# Reading an antibody interface on pyridoxamine 5'-phosphate oxidase

A tyrosine at the end of a short helix marks this site on the pyridoxamine 5'-phosphate oxidase of Methanospirillum. Our binder is an antibody Fv, with heavy (HC) and light (LC) variable domains.

Target sequence: MTQITEFFKPGTTVNIATIDDGLPRVRPFQFQFESDGKLFFCTAKTKDVYNQLTKNPAIEFVATSPEYVTMRVSGKVTFTDDKNLKEKILSGNELIKTIYQTSDNPVFTLFYLDHGSVKISTMTGEPDKYLTF

Starting binder: VH: DVQLQESGPSLVKPSQTLSLTCSVTGDSITTNAWSWIRKFPGNRLEYMGYVLSSGSTYYNPSLKSRISITRDTSKNQYYLDLNSVTTEDTATYYCANAALSYWGQGTLVTVSA VL: DIVLTQSPATLSVTPGNSVSLSCRASQSEDSLIHWYQQKSHESPRLLIKYDELLDSGIPSRFRGRGRGTRFRLSINSVETEDFGMYFCQQVGSRSYTFGGGTKLEIK

Computed backbone of the complex, before any changes:
């Protein structure tokens, strides 16, 4: 987890792939924070990605650092509406707060990975590194 | 409850800066985000920008670098400055909270020689 | 940049009938759409937020629906106070774009 959180700072944009009846879909998400070994993101229950993930929770996402270190993460997500976690996002992210306003917003929801596979690649000629969490 | 009131000139000459004030009551300007919106003749709305509780701003790219939104926390006011106006900036200007659930009454600003 | 296209530009209706107003986003993305009503000489009023959630105090005859790039505002049994302009707005991608509006007028 330390290598993951050193790479994924709050606010890092990643492109998350989801499955839509067998077809791939991809869009950017902003990584919110890590808590208790979980990697958190947020969305609205009215978005297509919410329906896709509730039908098939498998995801993969990738980000590349300015130093051309690429981290690819895969796993299955779980949704949560925990008020304290929603408040943590709103207090730490003014843009998300502008959109959703309060933790009581019924369409505002979080999803997280609590375990998964990680592939780390560099442009240094070193072999790829593989982790799990 | 939150109330917003626009104030400023109703007539501005081309090439000048349009400056408006929004006075906010019922909420602190530093704990929420606040917006400016305008409505052109012909009923088209344009979102102009906002200022966050941190003081950070967002500006509509269509306004390029002509717009500035600032605050005076001691007066519980925030401001719109729109530089280098033309007759195409003639509109009714509204201030509103970022959620756009509370709006001022609007003030018509005419840009004319 | 996202363009929201509202259709029709003008909609004439007899009170008591139902209508549906369309808002289409120019790009395929996950948009959150708010809907506003503006009557003559009034400020805009928030009706629907986050595609389908009624704002406080809004009558249940208003209903928002949509997914992807296609969104609708329905008014069941239009009342005389419902005439005016209706705007959709996209939120959440730093592009706080309004649609061009639909004028709802008495037939």
């Amino acid at each position: 987890m330390t290598q993951i959180t050193e790479f994924f700072k709050p606010g890092t944009t990643v492109n998350i792939a989801t499955i839509d009846d067998g077809l791939p879909r991809v869009r950017p998400f902003q990584f919110q924070f890590e808590s208790d070994g979980k990697l958190f993101f947020c969305t609205a229950k009215t978005k297509d990605v919410y329906n896709q993930l509730t039908k098939n929770p498998a995801i993969e996402f990738v980000a590349t650092s300015p130093e051309y270190v690429t981290m690819r993460v895969s796993g299955k997500v779980t949704f949560t509406d925990d008020k304290n976690l929603k408040e943590k996002i709103l207090s730490g992210n003014e843009l998300i707060k502008t959109i959703y306003q309060t933790s009581d917003n019924p369409v505002f929801t979080l999803f997280y990975l609590d375990h998964g596979s990680v592939k780390i690649s560099t442009m240094t000629g070193e072999p790829d590194k593989y982790l799990t969490f | 409850d939150v109330q917003l009131q626009e104030s400023g000139p109703s007539l501005v000459k081309p090439s000048q800066t349009l400056s408006l004030t929004c006075s906010v009551t019922g909420d602190s300007i530093t704990t929420n985000a606040w917006s400016w919106i305008r409505k052109f003749p012909g009923n088209r709305l344009e979102y102009m920008g906002y200022v966050l509780s941190s003081g950070s701003t967002y500006y509509n790219p269509s306004l390029k670098s002509r717009i500035s939104i600032t605050r005076d926390t001691s007066k519980n006011q925030y401001y719109l400055d729109l530089n280098s106006v033309t007759t195409e900036d003639t509109a009714t200007y509204y201030c509103a909270n970022a959620a756009l659930s509370y709006w001022g009454q609007g003030t018509l600003v005419t840009v004319s020689a | 940049d996202i363009v929201l296209t509202q259709s029709p530009a003008t909609l004439s209706v007899t009170p008591g009938n139902s209508v549906s107003l369309s808002c289409r986003a120019s790009q395929s993305e996950d948009s959150l759409i708010h809907w506003y009503q503006q009557k003559s000489h009034e400020s805009p009023r928030l009706l629907i937020k986050y595609d389908e959630l009624l704002d406080s105090g809004i009558p249940s005859r208003f209903r928002g629906r949509g997914r992807g790039t296609r969104f609708r505002l329905s008014i069941n049994s239009v009342e005389t106070e419902d005439f005016g302009m209706y705007f959709c707005q996209q939120v959440g991608s730093r592009s706080y774009t309004f649609g061009g509006g639909t004028k709802l007028e008495i037939k």

That tyrosine is Tyr100. Residues without an HC or LC label belong to the target, and numbering runs sequentially along each chain. All structures and effects of sequence changes are inferred from computer predictions rather than measured. Each design is built on, and compared with, the best so far, which we call the working design.

## Around Tyr100 and Glu94

Benchmarked against the starting binder, LC Y50W/R94Y ranks lower for predicted binding. In CDR-L2, LC Tyr50 lies against Ile99, Tyr100, Asn105 and Val107, hydrogen bonding to Asn105 and the backbones of Ile99 and Tyr100. Tryptophan still packs here but keeps only the bond to Ile99. LC position 94 makes no steady contact either way, so the lost bonds are the likelier cause.

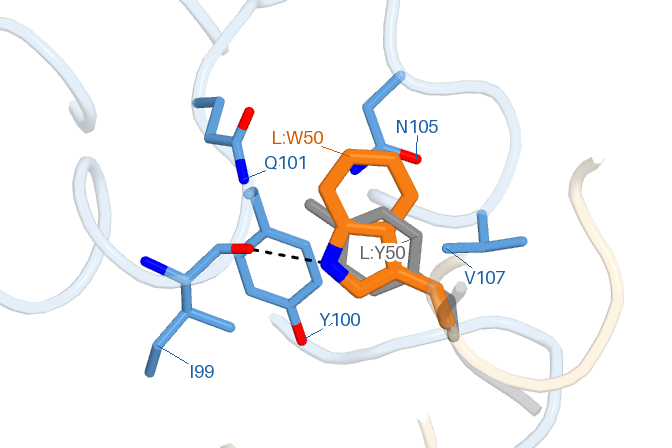
LC Y50W beside Ile99, Tyr100, Gln101, Asn105 and Val107, with the old side chain gray, the new one orange and target residues blue. Each close-up shows one of several predicted models, with close polar atoms joined by dashes; only those that persist from model to model count as bonds in the text.

Introducing HC L52Y with LC L32A is predicted to loosen binding greatly. HC Leu52 in CDR-H2 normally rests on Glu94, and LC Leu32 in CDR-L1 on Lys47 and Tyr100. The variant has no reliable modelled pose, so crowding by tyrosine and a gap left by alanine both remain possible.

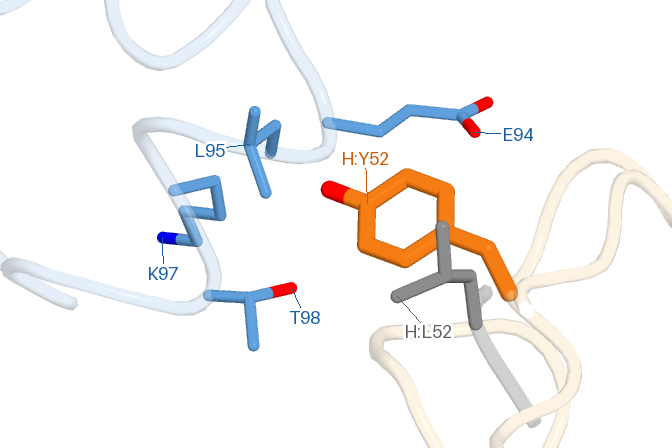
HC L52Y near Glu94, Leu95, Lys97 and Thr98.

The complex bearing HC S54Y and LC L32Q is likely far looser, and again its pose is uncertain. Tyrosine displaces a serine hydroxyl suited to bonding with Glu94, while glutamine puts a polar amide where leucine met Tyr100. Either could be responsible.

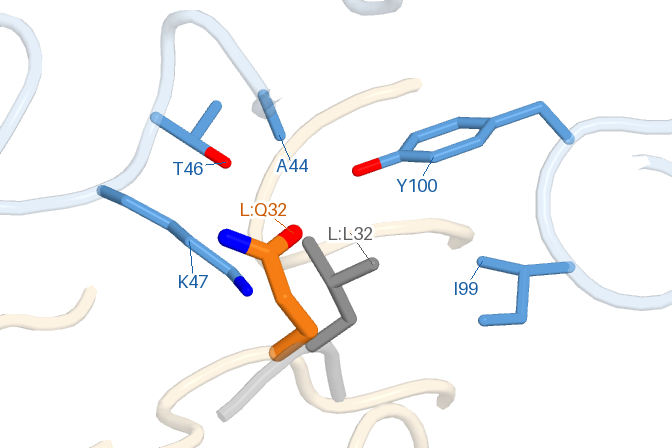
LC L32Q, laid onto the earlier design's pose, with Ala44, Thr46, Lys47, Ile99 and Tyr100.

HC L52Q ranks about level for predicted binding. Glutamine still packs on Glu94 and adds hydrogen bonds to its backbone and to Thr98. Perhaps these only repay the cost of taking the amide out of water. The starting binder remains the working design.

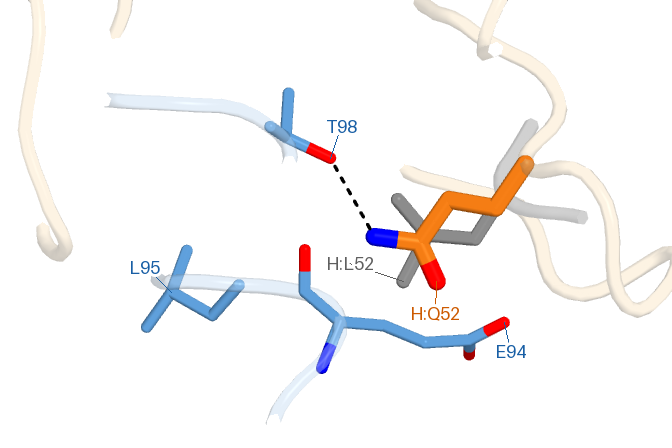
HC L52Q beside Glu94, Leu95 and Thr98.

## Thr98 and the neighbouring light chain contacts

Engineered into the working design, LC Y96R is predicted to tighten binding. The CDR-L3 tyrosine only grazes Thr98 and Ile99, whereas the long, flexible arginine hydrogen bonds to Thr98. Elsewhere, HC Ser53 gains a backbone bond to Glu94, LC Leu32 meets Ala44 and LC Glu29 meets Arg27, suggesting a better overall seating. We carry this replacement forward.

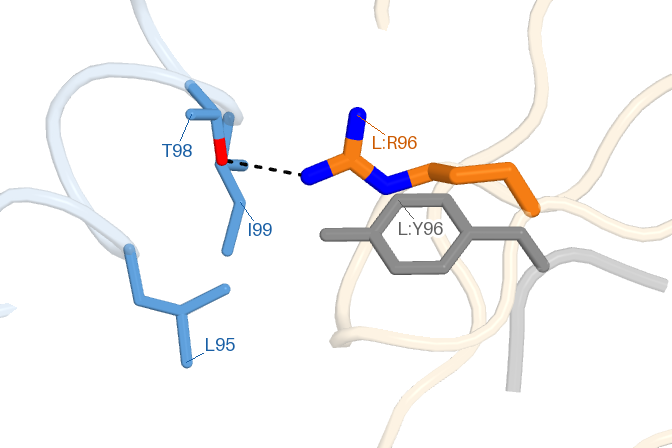
LC Y96R with Leu95, Thr98 and Ile99.

With LC L32V/G92S, the complex is likely much looser. Leucine packs on Ala44 and Tyr100, but the shorter valine hardly reaches them. LC position 92, in CDR-L3, just brushes Ile99 before and after. Lost packing is the more plausible explanation, although the pair does not isolate it.

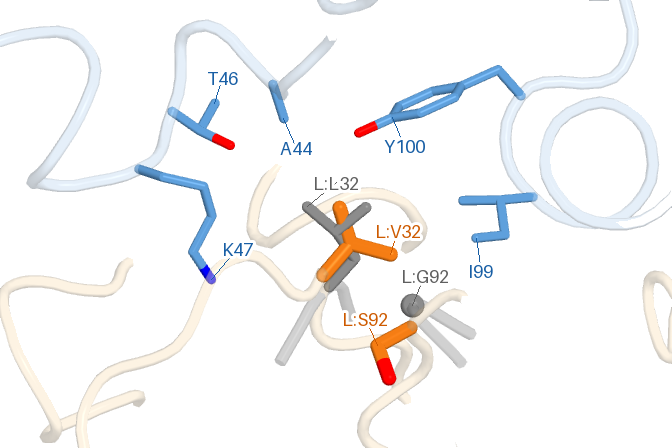
LC L32V/G92S near Ala44, Thr46, Lys47, Ile99 and Tyr100.

LC Y50E ranks below the working design for predicted binding. Glutamate keeps the Asn105 hydrogen bond and touches Tyr100 and Val107, but loses the bonds to the Ile99 and Tyr100 backbones and the packing on Ile99. Together with the tryptophan result, this suggests that the site rewards tyrosine's particular combination of ring and hydroxyl.

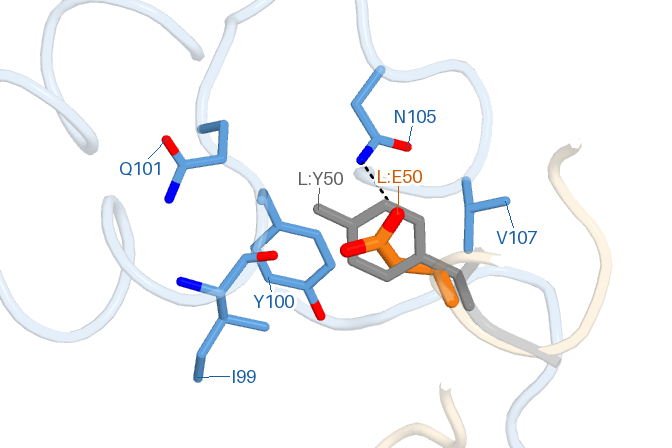
LC Y50E among Ile99, Tyr100, Gln101, Asn105 and Val107.

## The heavy chain loops along the helix

Adding HC A99Q and LC S28E is expected to preserve binding. In CDR-H3, glutamine adds a hydrogen bond to the Gln101 contact that alanine already makes. In CDR-L1, glutamate replaces a serine grazing Lys47 and brings negative charge near Asp48. The effects may cancel, or both may be small; neither is kept.

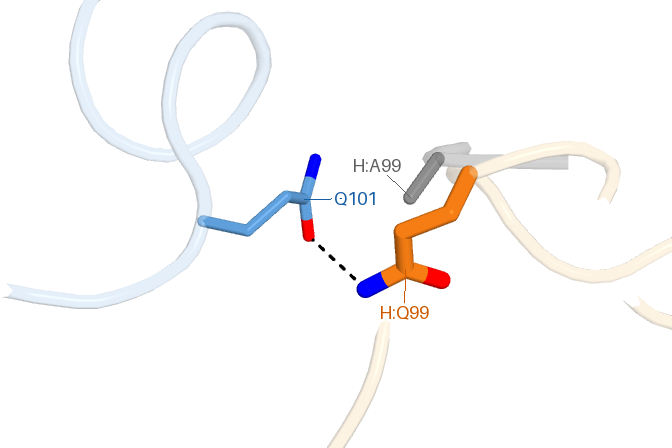
HC A99Q beside Gln101.

The complex with HC N32Q/S53F is likely about as tight as the working design's. HC position 32, in CDR-H1, loses a faint touch on Lys97. Phenylalanine trades serine's hydrogen bonds to Glu94 for packing on Glu94 and Lys97, whose carbon stems can support a ring. The LC Arg96 bond to Thr98 also disappears, and we keep neither replacement.

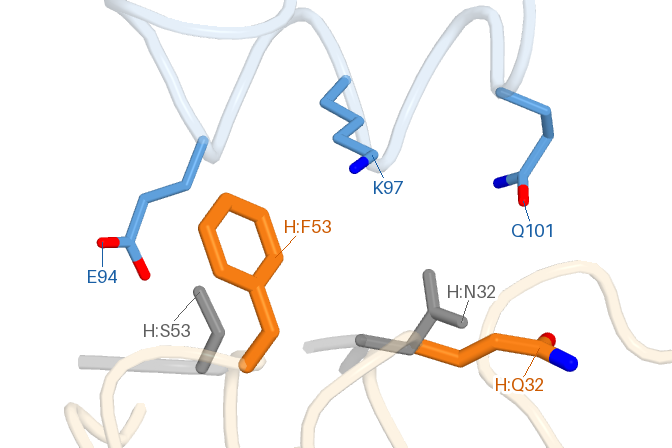
HC N32Q/S53F with Glu94, Lys97 and Gln101.

HC S101D ranks about equally for predicted binding and is not retained. Neither serine nor aspartate at this CDR-H3 position contacts the target steadily, so the new charge presumably has no partner to attract or repel.

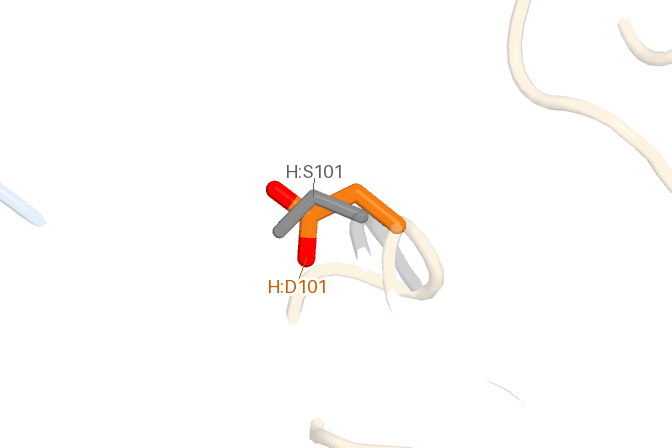
HC S101D, with no target residue close enough to be drawn.

## The Thr46 loop and its surroundings

HC A33P with LC E52I is predicted to tighten binding. In CDR-H1, proline skims Thr98 as alanine does; in CDR-L2, isoleucine packs on Thr46 as glutamate does. LC Arg96 gains a bond to the Thr98 backbone, while HC Ser53 and HC Ser54 lose bonds to Glu94. These contacts do not clearly explain the gain, though proline may stiffen its loop and isoleucine avoids sheltering a charge. Both enter the working design.

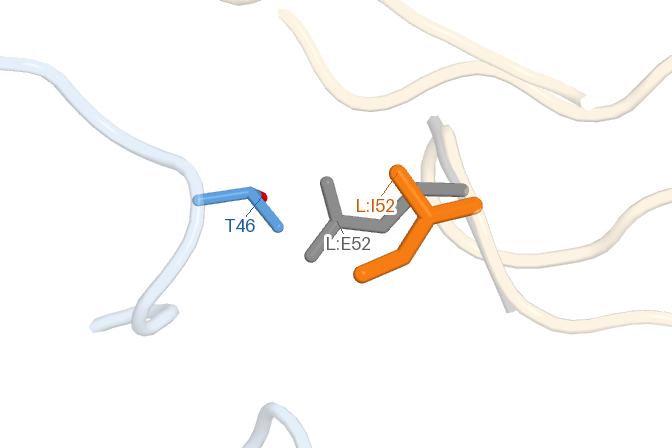
LC E52I beside Thr46.

The complex bearing LC D51Q/G92D is likely tighter than the working design's. LC Asp51 hydrogen bonds to Thr46; the longer, neutral glutamine bonds to both its side chain and backbone. LC Asp92, like glycine, barely meets Ile99. The HC serines regain their Glu94 bonds, while LC Arg67 and LC Arg96 lose bonds to the target backbone. Glutamine's reach may help, but credit belongs to the pair, and both are carried forward.

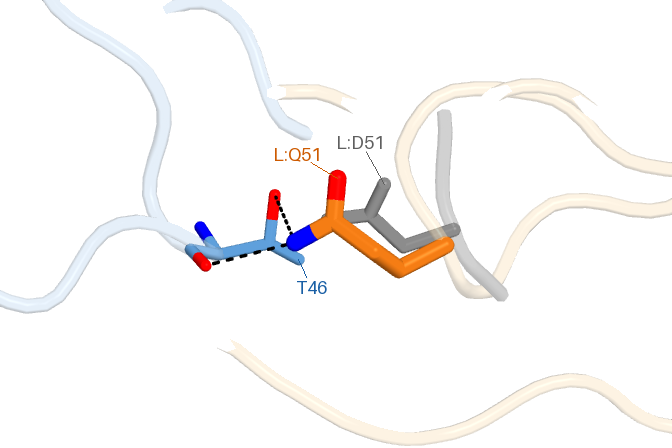
LC D51Q beside Thr46.

Against this working design, LC L32K/I52L ranks far lower for predicted binding and yields no dependable pose. Beforehand, LC Leu32 packs on Ala44, Lys47 and Tyr100, and LC Ile52 on Thr46 and Val107. Putting positive charge beside Lys47 looks the harsher replacement, although leucine's different branching could also matter.

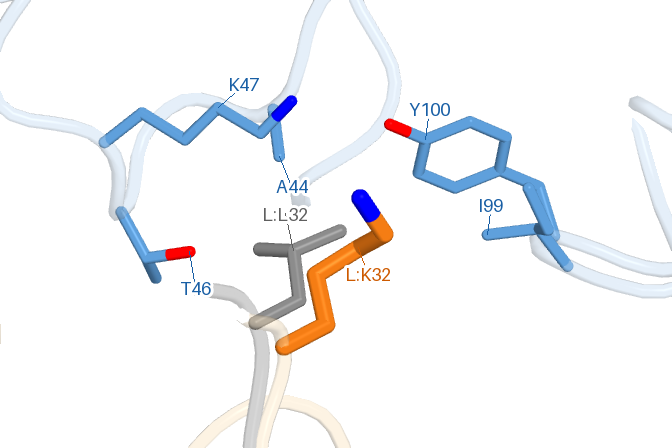
LC L32K with Ala44, Thr46, Lys47, Ile99 and Tyr100.

## The helix face from Glu94 to Gln101

HC S53R with LC R96K is expected to leave binding much as it is. Where serine hydrogen bonds to Glu94, arginine forms a salt bridge and also reaches the Leu90 backbone, but it approaches the positive Lys97. Attraction and repulsion may offset each other. LC Lys96 maintains the bond to Thr98. The working design stays unchanged.

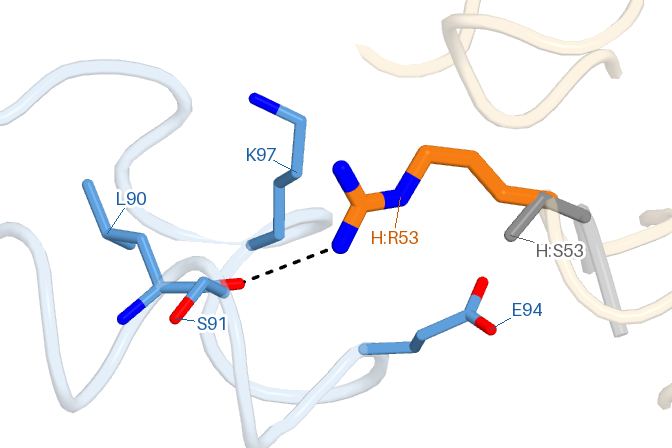
HC S53R near Leu90, Ser91, Glu94 and Lys97.

The complex with HC A98L/A99L is likely no different in strength. In CDR-H3, the first leucine turns a glancing touch on Thr98 into packing, while the second loses alanine's contact with Gln101. HC Pro33 also leaves Thr98, and HC Ser53 releases Glu94. Extra bulk seems merely to redistribute contacts, and it is not kept.

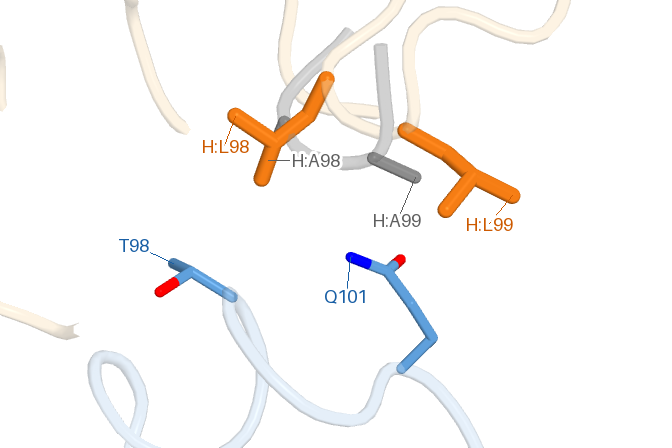
HC A98L/A99L beside Thr98 and Gln101.

HC Y50T/S53T ranks about level for predicted binding and is set aside. In CDR-H2, threonine retains a hydroxyl and reproduces serine's bonds to Glu94. Shortening HC Tyr50 removes only a faint contact with Leu95, on which HC Tyr58 now packs.

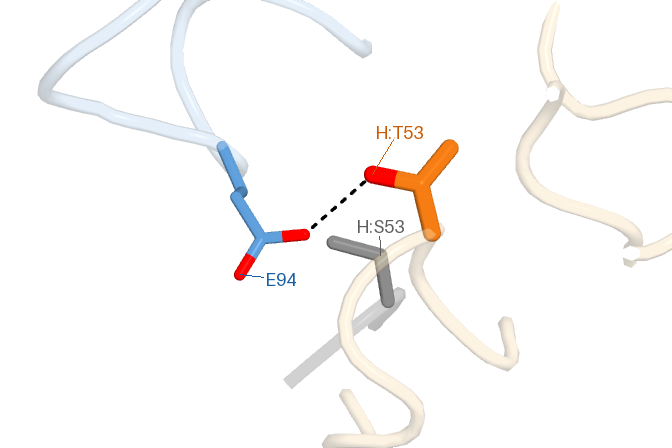
HC S53T beside Glu94.

Engineered into the working design, HC Y50D is predicted to preserve binding, and it is not adopted. Aspartate just grazes Thr98, HC Tyr58 again meets Leu95, and HC Ser53 loses a bond to Glu94. This tyrosine appears to contribute little, unlike its LC namesake.

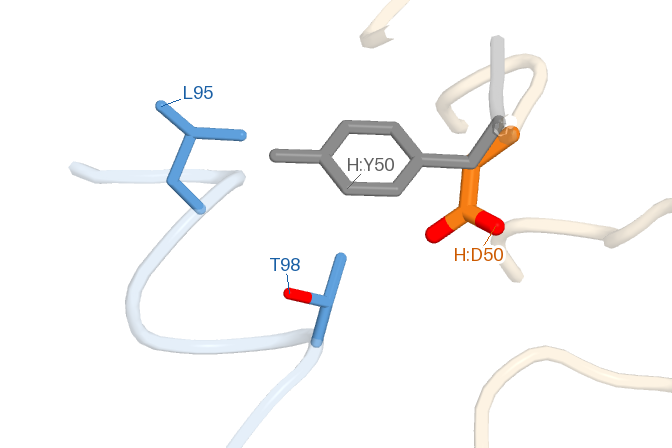
HC Y50D near Leu95 and Thr98.

## What this target asks of a binder

The best design overall carries HC A33P and LC D51Q/E52I/G92D/Y96R. It is predicted to bind far better than the starting binder, with a confidently modelled interface.

Final binder: VH: DVQLQESGPSLVKPSQTLSLTCSVTGDSITTNPWSWIRKFPGNRLEYMGYVLSSGSTYYNPSLKSRISITRDTSKNQYYLDLNSVTTEDTATYYCANAALSYWGQGTLVTVSA VL: DIVLTQSPATLSVTPGNSVSLSCRASQSEDSLIHWYQQKSHESPRLLIKYQILLDSGIPSRFRGRGRGTRFRLSINSVETEDFGMYFCQQVDSRSRTFGGGTKLEIK

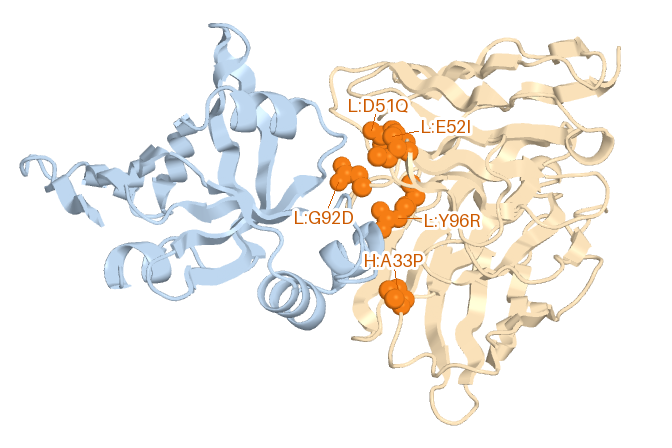
The whole final complex, with the target pale blue, the binder pale orange and side chains that differ from the start as orange spheres.

The predictions favor a light chain that grips the surface around Tyr100. Keep tyrosine at LC position 50, where it combines packing with hydrogen bonds, and leucine at LC position 32, against Ala44, Lys47 and Tyr100. Every design that replaces this leucine fares far worse, though each also carries a second replacement.

At Thr46, the favored arrangement is a neutral hydrogen bonder, LC Gln51, beside hydrophobic LC Ile52, each gained as part of a pair. LC Leu53 covers Pro106 and Val107, while LC Asp30 and the framework residue LC Arg67 engage the stretch from Lys45 to Val49, though these are untested. Thr98 appears to suit a long hydrogen bond donor at LC position 96, with arginine the one replacement that improves predicted binding alone.

The heavy chain meets Glu94 through HC Leu52, HC Ser53 and HC Ser54, and rests HC Pro33 on Thr98. It tolerates varied side chains at HC positions 50, 53 and 99, without predicted gain. The predictions argue against exchanging LC Tyr50 for a larger ring or an acid, and against shortening LC Leu32 or making it polar. They also counsel caution with tyrosine at HC positions 52 and 54, and with charges placed beside like charges on the target.